Side-chain swaps in a minibinder against a DUF35 protein

The target is a DUF35 domain-containing protein from Desulfobacula.

Target sequence: MTKKKKNLFQMDLIKNKYHIFNPENAKKKGYYPRELLQMIEELPNFEKEFNIEVGEIYTVRAFFAISKPINNEVGYQSGFLDVKLIMNESENFIGEVITELPPMFVLKKGSKIKLKKRDLLYKPNYK

Starting binder: DYKELFEKAKKVFKEKDEKGLKELKEWAIKYFEENRFFNPNYTIDEIKMLDQISIVIMNYFQQ

Backbone model:
Amino acid sequence: MTKKKKNLFQMDLIKNKYHIFNPENAKKKGYYPRELLQMIEELPNFEKEFNIEVGEIYTVRAFFAISKPINNEVGYQSGFLDVKLIMNESENFIGEVITELPPMFVLKKGSKIKLKKRDLLYKPNYK
Amino acid sequence: DYKELFEKAKKVFKEKDEKGLKELKEWAIKYFEENRFFNPNYTIDEIKMLDQISIVIMNYFQQ
Repeated sequence: MTKKKKNLFQMDLIKNKYHIFNPENAKKKGYYPRELLQMIEELPNFEKEFNIEVGEIYTVRAFFAISKPINNEVGYQSGFLDVKLIMNESENFIGEVITELPPMFVLKKGSKIKLKKRDLLYKPNYK
Repeated sequence: DYKELFEKAKKVFKEKDEKGLKELKEWAIKYFEENRFFNPNYTIDEIKMLDQISIVIMNYFQQ
């Protein structure tokens, strides 16, 4: 809604202590300025053509909260997180974190997270 | 600057410049490897643009 003034990204980090970046959701939420949306639309759109398979490893973009909230903002770190798919429930997946993570992050190797198809960016070690 | 990278990518894909495609792939692989380390210097504003370019490039080569 047009009256929303809070940073939705920061709200998610405050609530969940992590955020999985979804490029498609970012477009729908208007996170891209109009100029950048035009530039992105001028690039080719290559759909993900890789098969989504349980037992395979995929890469997602993750943000982790690393501080307590101050004025509705938290400090964070970002990087690529590798997950092994352990369940496929239609368009919802359960991924097991296989990346070793710093102890200050809310997730650790072995943590299970819910993912959407669009959250899966790459296959690591792909060729 | 992501704008220069966007303009290069647009031209390379439009012209199907083989040397340019190799350079974009090398950039995307380097970008991926840099981001395997969690980094406090990347904000969501910075990475959303670079991730979008990286995704376009990597999806092209993963088809």

Every structure and outcome here is a computed prediction rather than a measurement.

The first round makes S54H in the binder's third helix, where serine hydrogen-bonds to target Tyr122. Predicted binding is improved, and this becomes the running best. Histidine keeps the bond and lies against target Phe80 and Tyr122, so the ring probably helps by covering more aromatic surface.

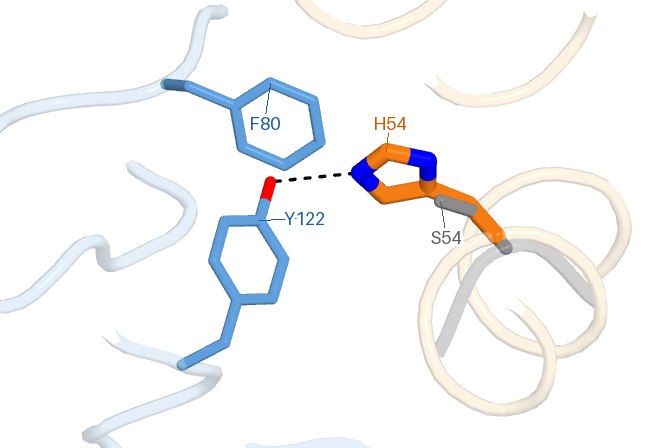
S54H beside target Phe80 and Tyr122, with the old side chain gray, the new one orange and target residues blue. Each close-up shows one of several predicted models, with close polar atoms joined by dashes; the description keeps to bonds found in a majority of the models.

Next come A9L, F32T and Q62K. Ala9 grazes target Leu43, Phe32 rests on target Phe80 and Tyr122, and Gln62 meets target Tyr122 and bonds to the Lys123 backbone. The modelled association seems to deteriorate, and the swaps are dropped. Leucine reaches target Pro44, but threonine scarcely meets the aromatics and lysine finds no lasting partner, losses that likely outweigh the gain.

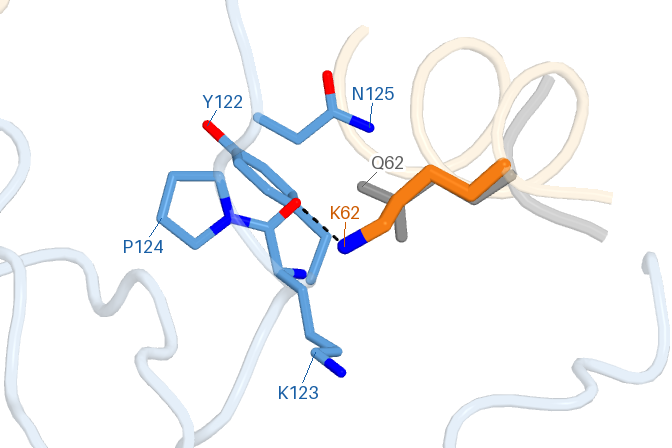
Q62K near target Tyr122, Lys123, Pro124 and Asn125.

Round three combines Y2L, I44L and M49I. Tyr2 touches target Leu36, Ile44 sits against target Phe9, Phe63 and Tyr76, and Met49 covers target Leu36 and Ile40. Should these swaps be made, recognition is predicted to deteriorate sharply, so the running best stands. The variant cannot be placed reliably, leaving no contacts to explain the loss.

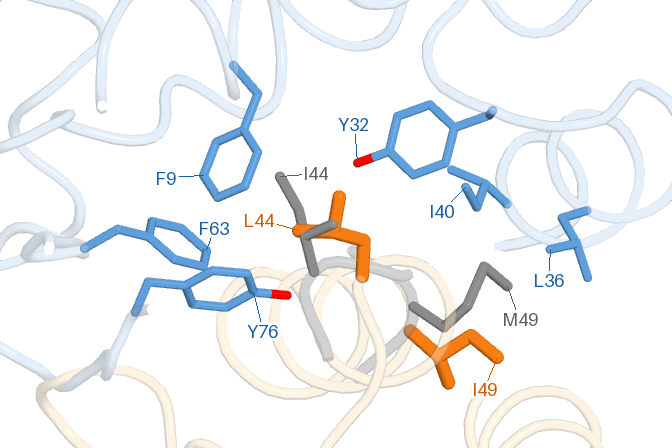
I44L and M49I laid onto the earlier pose, near target Phe9, Leu36, Ile40, Phe63 and Tyr76.

F32D and N35Q alter the second helix. Phe32 lies on target Phe80 and Tyr122, while Asn35 hydrogen-bonds to target Arg61 and pairs backbones with Phe80. The model estimates that the pair boosts binding, and both are kept. Glutamine preserves the asparagine's contacts, and aspartate stays on Phe80 while bonding to Tyr122, which loses its bond to binder His54. A polar partner here may suit the tyrosine hydroxyl, though neither swap is tested alone.

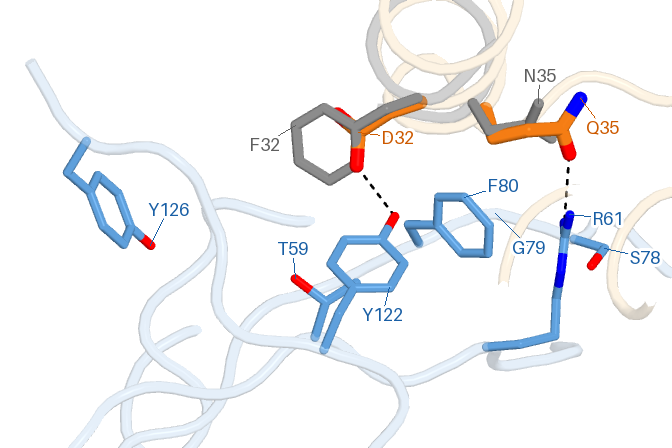
N35Q and F32D with target Arg61, Phe80 and Tyr122.

Round five makes K48F, Q52F and H54S. Lys48 lies along target Phe21, Tyr31 and Tyr32, Gln52 bonds to target Tyr32 and touches Ile40, and His54 covers target Phe80 and Tyr122. On evaluation, the trio helps predicted binding and becomes the running best, returning position 54 to serine. Phe48 adds target Met1 and Phe63, Phe52 meets target Pro23, Ile40 and Leu43, and Ser54 only brushes Tyr122. Burying more nonpolar surface is the likely benefit, but the credit cannot be divided.

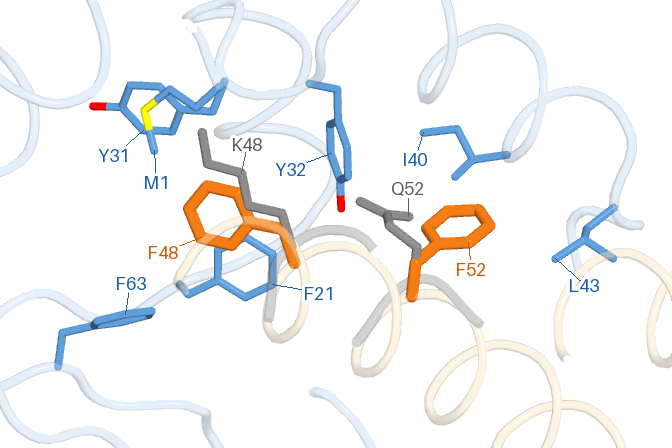
K48F and Q52F among target Phe21, Tyr32, Ile40, Leu43 and Phe63.

I53A and V56A follow in the third helix, where Ile53 skims target Leu43 and Val56 contacts target Pro44 and Phe46. Predicted binding is preserved, and the running best is unchanged. Both alanines make only glancing contact, suggesting that neither larger side chain contributes much.

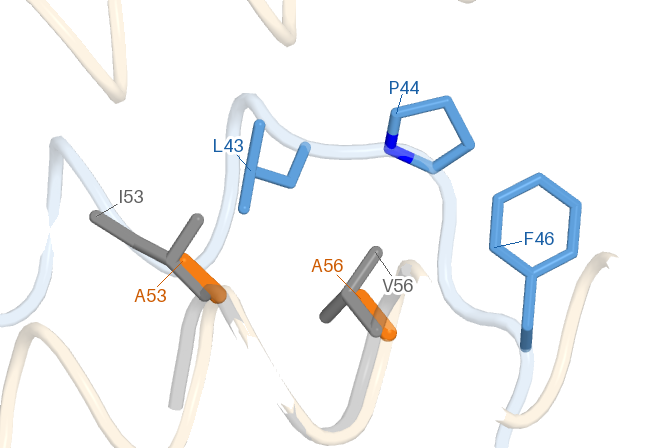
V56A and I53A beside target Leu43, Pro44 and Phe46.

Round seven brings Y31S, T43V and F48W. Binder Tyr31 bonds to target Arg61 and leans on Phe80, Thr43 grazes target Tyr76, and Phe48 occupies the aromatic cluster around target Phe21. The computed association seems to deteriorate greatly, and nothing is kept. The binder shifts, with serine and valine disengaged and tryptophan over target Pro33 and Leu36. The missing Arg61 bond or the indole's bulk could be responsible.

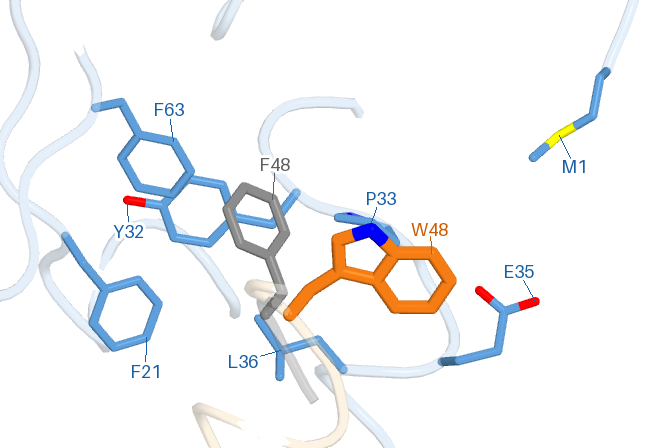
F48W with target Phe21, Tyr32, Pro33 and Leu36.

F48L changes that same cluster-bound phenylalanine on its own. With this swap, recognition is expected to continue essentially unaltered, and Phe48 stays. Leucine holds target Phe21 and Tyr32 but gives up Met1, Tyr31 and Phe63, so those extra contacts appear dispensable.

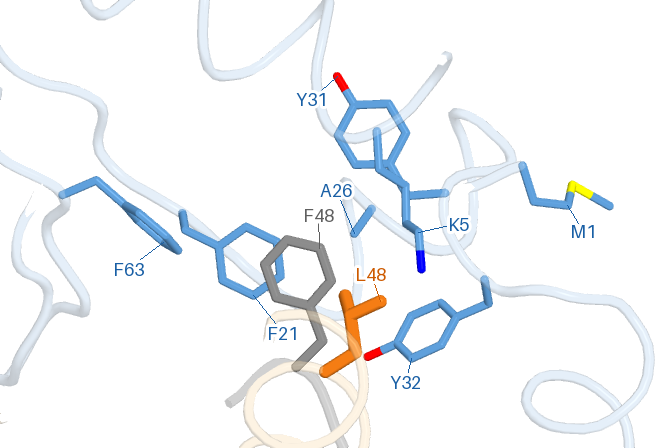
F48L among target Met1, Phe21, Tyr31, Tyr32 and Phe63.

Q35R replaces the glutamine that bonds to target Arg61 and the Phe80 backbone. The model estimates greatly diminished binding, and the swap is discarded. Arginine keeps the backbone pairing and adds bonds to target Ser78, but brings a positive charge beside Arg61, which also loses its bond to binder Tyr31. Repulsion is the likely cause.

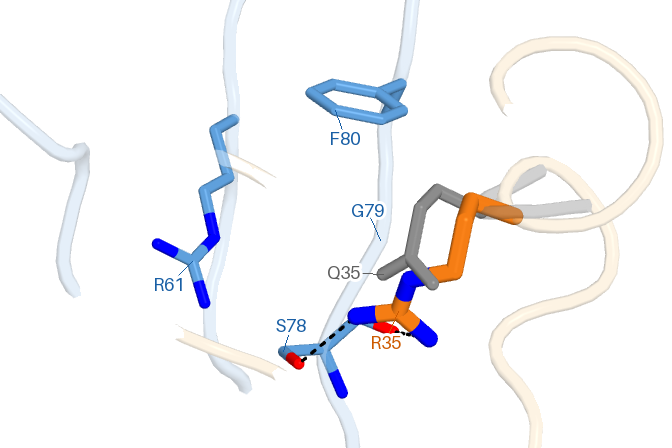
Q35R beside target Arg61, Ser78, Gly79 and Phe80.

Round ten joins F38E, M49V and M58V. Phe38, in a binder loop, nestles among target Phe64, Leu81, Leu101 and Phe105; Met49 covers target Leu36 and Ile40, and Met58 touches target Tyr122. Evaluated together, they badly hurt predicted binding and are dropped. The binder moves, Glu38 and Val49 lack stable contacts, and Val58 meets target Phe46 and Leu121. A carboxylate probably suits that greasy pocket poorly, although the valines may share the blame.

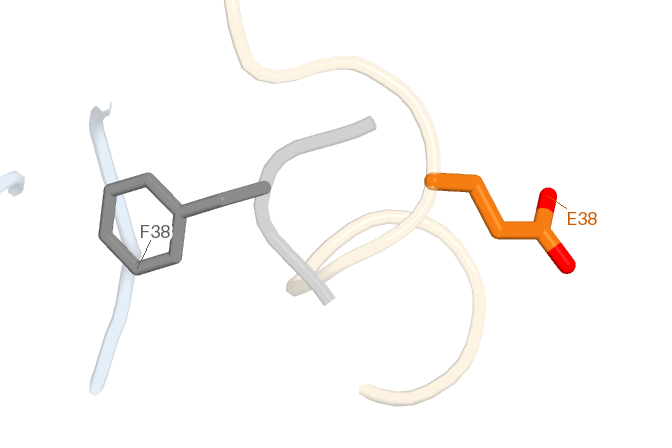
F38E, with the old binder laid onto the new pose.

Next are D32N, F52A and N59R. Asp32 bonds to target Tyr122, Phe52 contacts target Pro23, Ile40 and Leu43, and Asn59 bonds to the backbone of target Leu121. Computed binding is preserved, and the running best stands. Asparagine adds a bond to target Tyr126, alanine retains only Ile40, and arginine adds target Phe50 and the Leu120 backbone. These gains may offset the lost ring, or the ring may matter little.

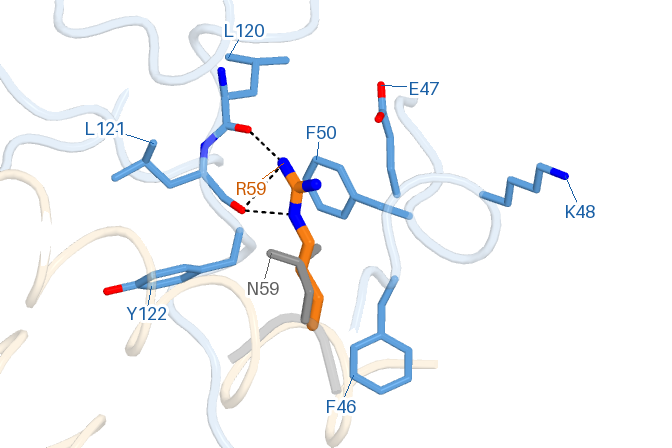
N59R near target Phe50, Leu120 and Leu121.

Q35P returns to the glutamine that engages target Arg61 and Phe80. Should proline go in, recognition is predicted to deteriorate severely, so glutamine remains. The binder repositions, and Pro35 merely brushes target Gln77. Proline has no amide hydrogen and strains helices, which plausibly disrupts the backbone pairing with Phe80.

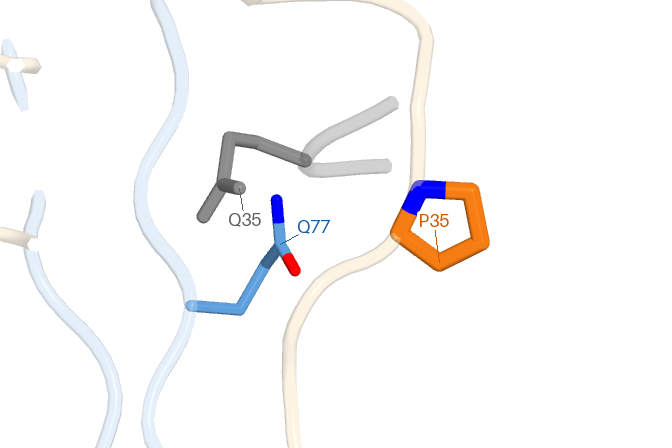
Q35P near target Gln77, with the old binder laid onto the new pose.

F48V again replaces the ring lying among target Phe21, Tyr31, Tyr32 and Phe63. The model estimates essentially no change in binding, and Phe48 is retained. Valine still reaches Phe21 and Tyr32, so, as with leucine, a modest hydrophobic group seems sufficient.

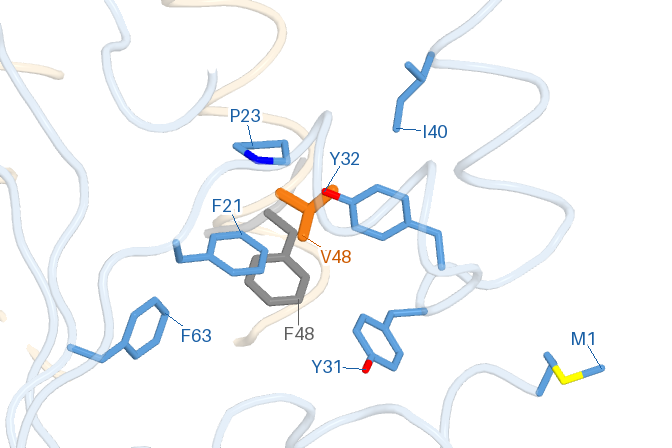
F48V among target Phe21, Tyr31, Tyr32 and Phe63.

Round fourteen pairs F48W, in that cluster, with D51L. Asp51 forms a salt bridge with target Arg61 and touches Phe21 and Phe80. On evaluation, the pair greatly hurts predicted binding and is set aside. In the shifted complex, tryptophan meets target Phe9, Tyr32, Pro33 and Phe63, while leucine keeps only Phe21. The lost salt bridge is a likely cause, though tryptophan may contribute.

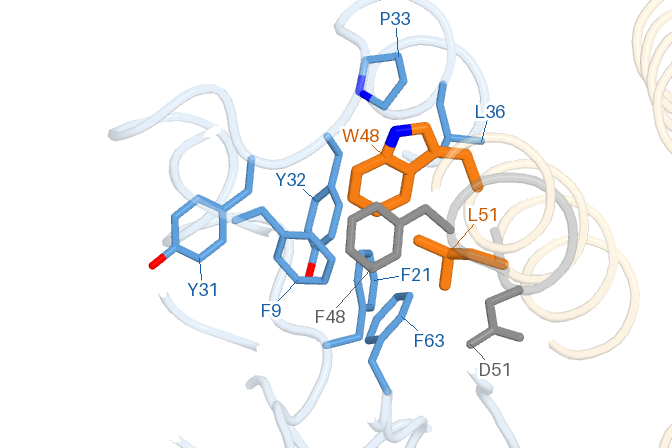
F48W and D51L near target Phe9, Phe21, Tyr32 and Phe63, with the old binder laid onto the new pose.

R36F replaces an arginine that bridges to target Asp82, bonds to Thr59 and lies on Phe80. Predicted binding is severely impaired, and arginine stays. The new ring enters the pocket of target Phe64, Leu101 and Phe105, which binder Phe38 fills in the running best, and binder Gln35 loses its Arg61 bond and backbone pairing. The swap seems both to remove polar anchors and to pull this segment out of register.

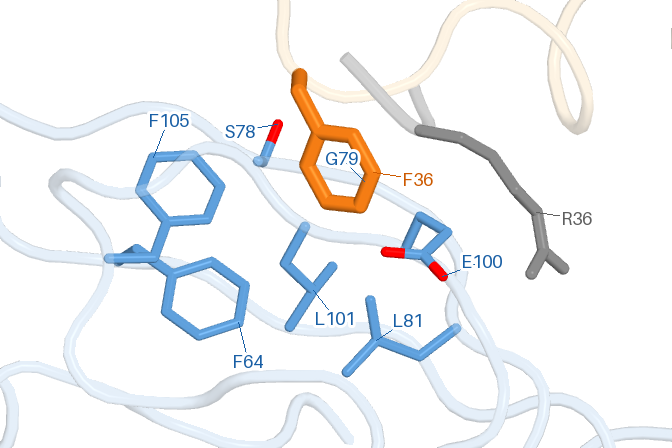
R36F among target Phe64, Leu81, Leu101 and Phe105, with the old binder laid onto the new pose.

D51F changes only the aspartate paired with target Arg61. The modelled association seems to deteriorate sharply, and the running best holds. Phenylalanine touches target Phe21, Arg61 and Phe80, but the binder shifts. Together with D51L, this suggests that nonpolar contact cannot replace the charge pair.

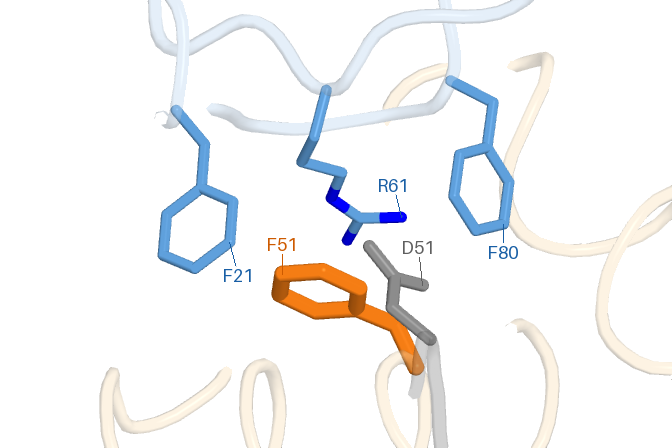
D51F with target Phe21, Arg61 and Phe80.

Round seventeen makes F38I, M49R and Y60K. Phe38 fills the pocket by target Phe64, Met49 covers target Leu36 and Ile40, and Tyr60 rests on target Phe46. With these swaps, recognition is expected to deteriorate greatly, and none is kept. The complex rearranges: arginine bridges to target Glu35, isoleucine and lysine lack lasting partners, and binder Phe37 moves onto Phe64. That substitution by a neighbour hints that the pocket prefers an aromatic ring, though no swap is isolated.

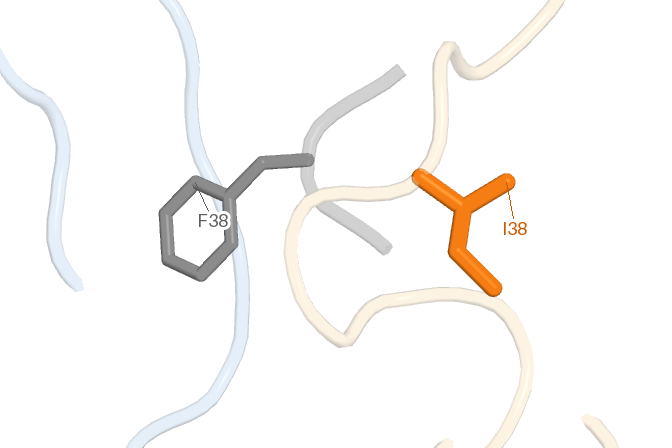
F38I, with the old binder laid onto the new pose.

The best design overall comes from round five and carries F32D, N35Q, K48F and Q52F. It is predicted to bind far better than the start, with a confidently modelled interface.

Final binder: DYKELFEKAKKVFKEKDEKGLKELKEWAIKYDEEQRFFNPNYTIDEIFMLDFISIVIMNYFQQ

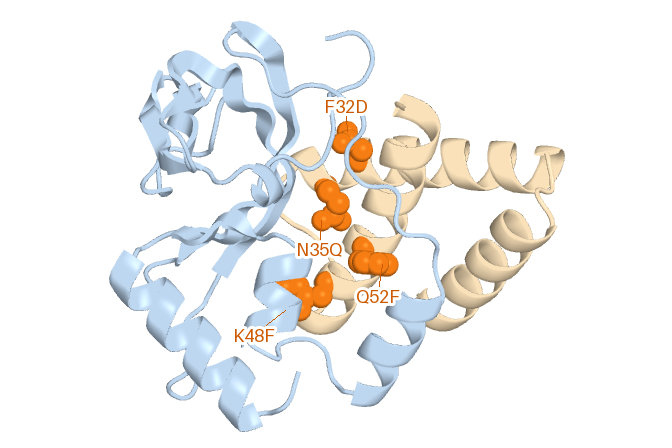
The final complex, with the target pale blue, the binder pale orange and the changed side chains as orange spheres.

The predictions favor a binder that surrounds target Arg61 with polar partners: a carboxylate at binder position 51, an amide at 35 whose backbone pairs with target Phe80, and probably tyrosine at 31. Nearby, they favor arginine at 36 for target Asp82 and Thr59, and aspartate or perhaps asparagine at 32 for target Tyr122.

Around this polar centre they favor hydrophobic contact, with binder Phe38 in its pocket and phenylalanine, leucine or valine at 48. Binder Tyr2, Ile44 and Met49 are best retained, although they, like Phe38, are changed only in combinations, while positions 52, 53 and 56 appear more forgiving. The predictions argue against arginine or proline at 35, phenylalanine at 36 and nonpolar residues at 51, and less certainly against tryptophan at 48 or losing the ring at 38.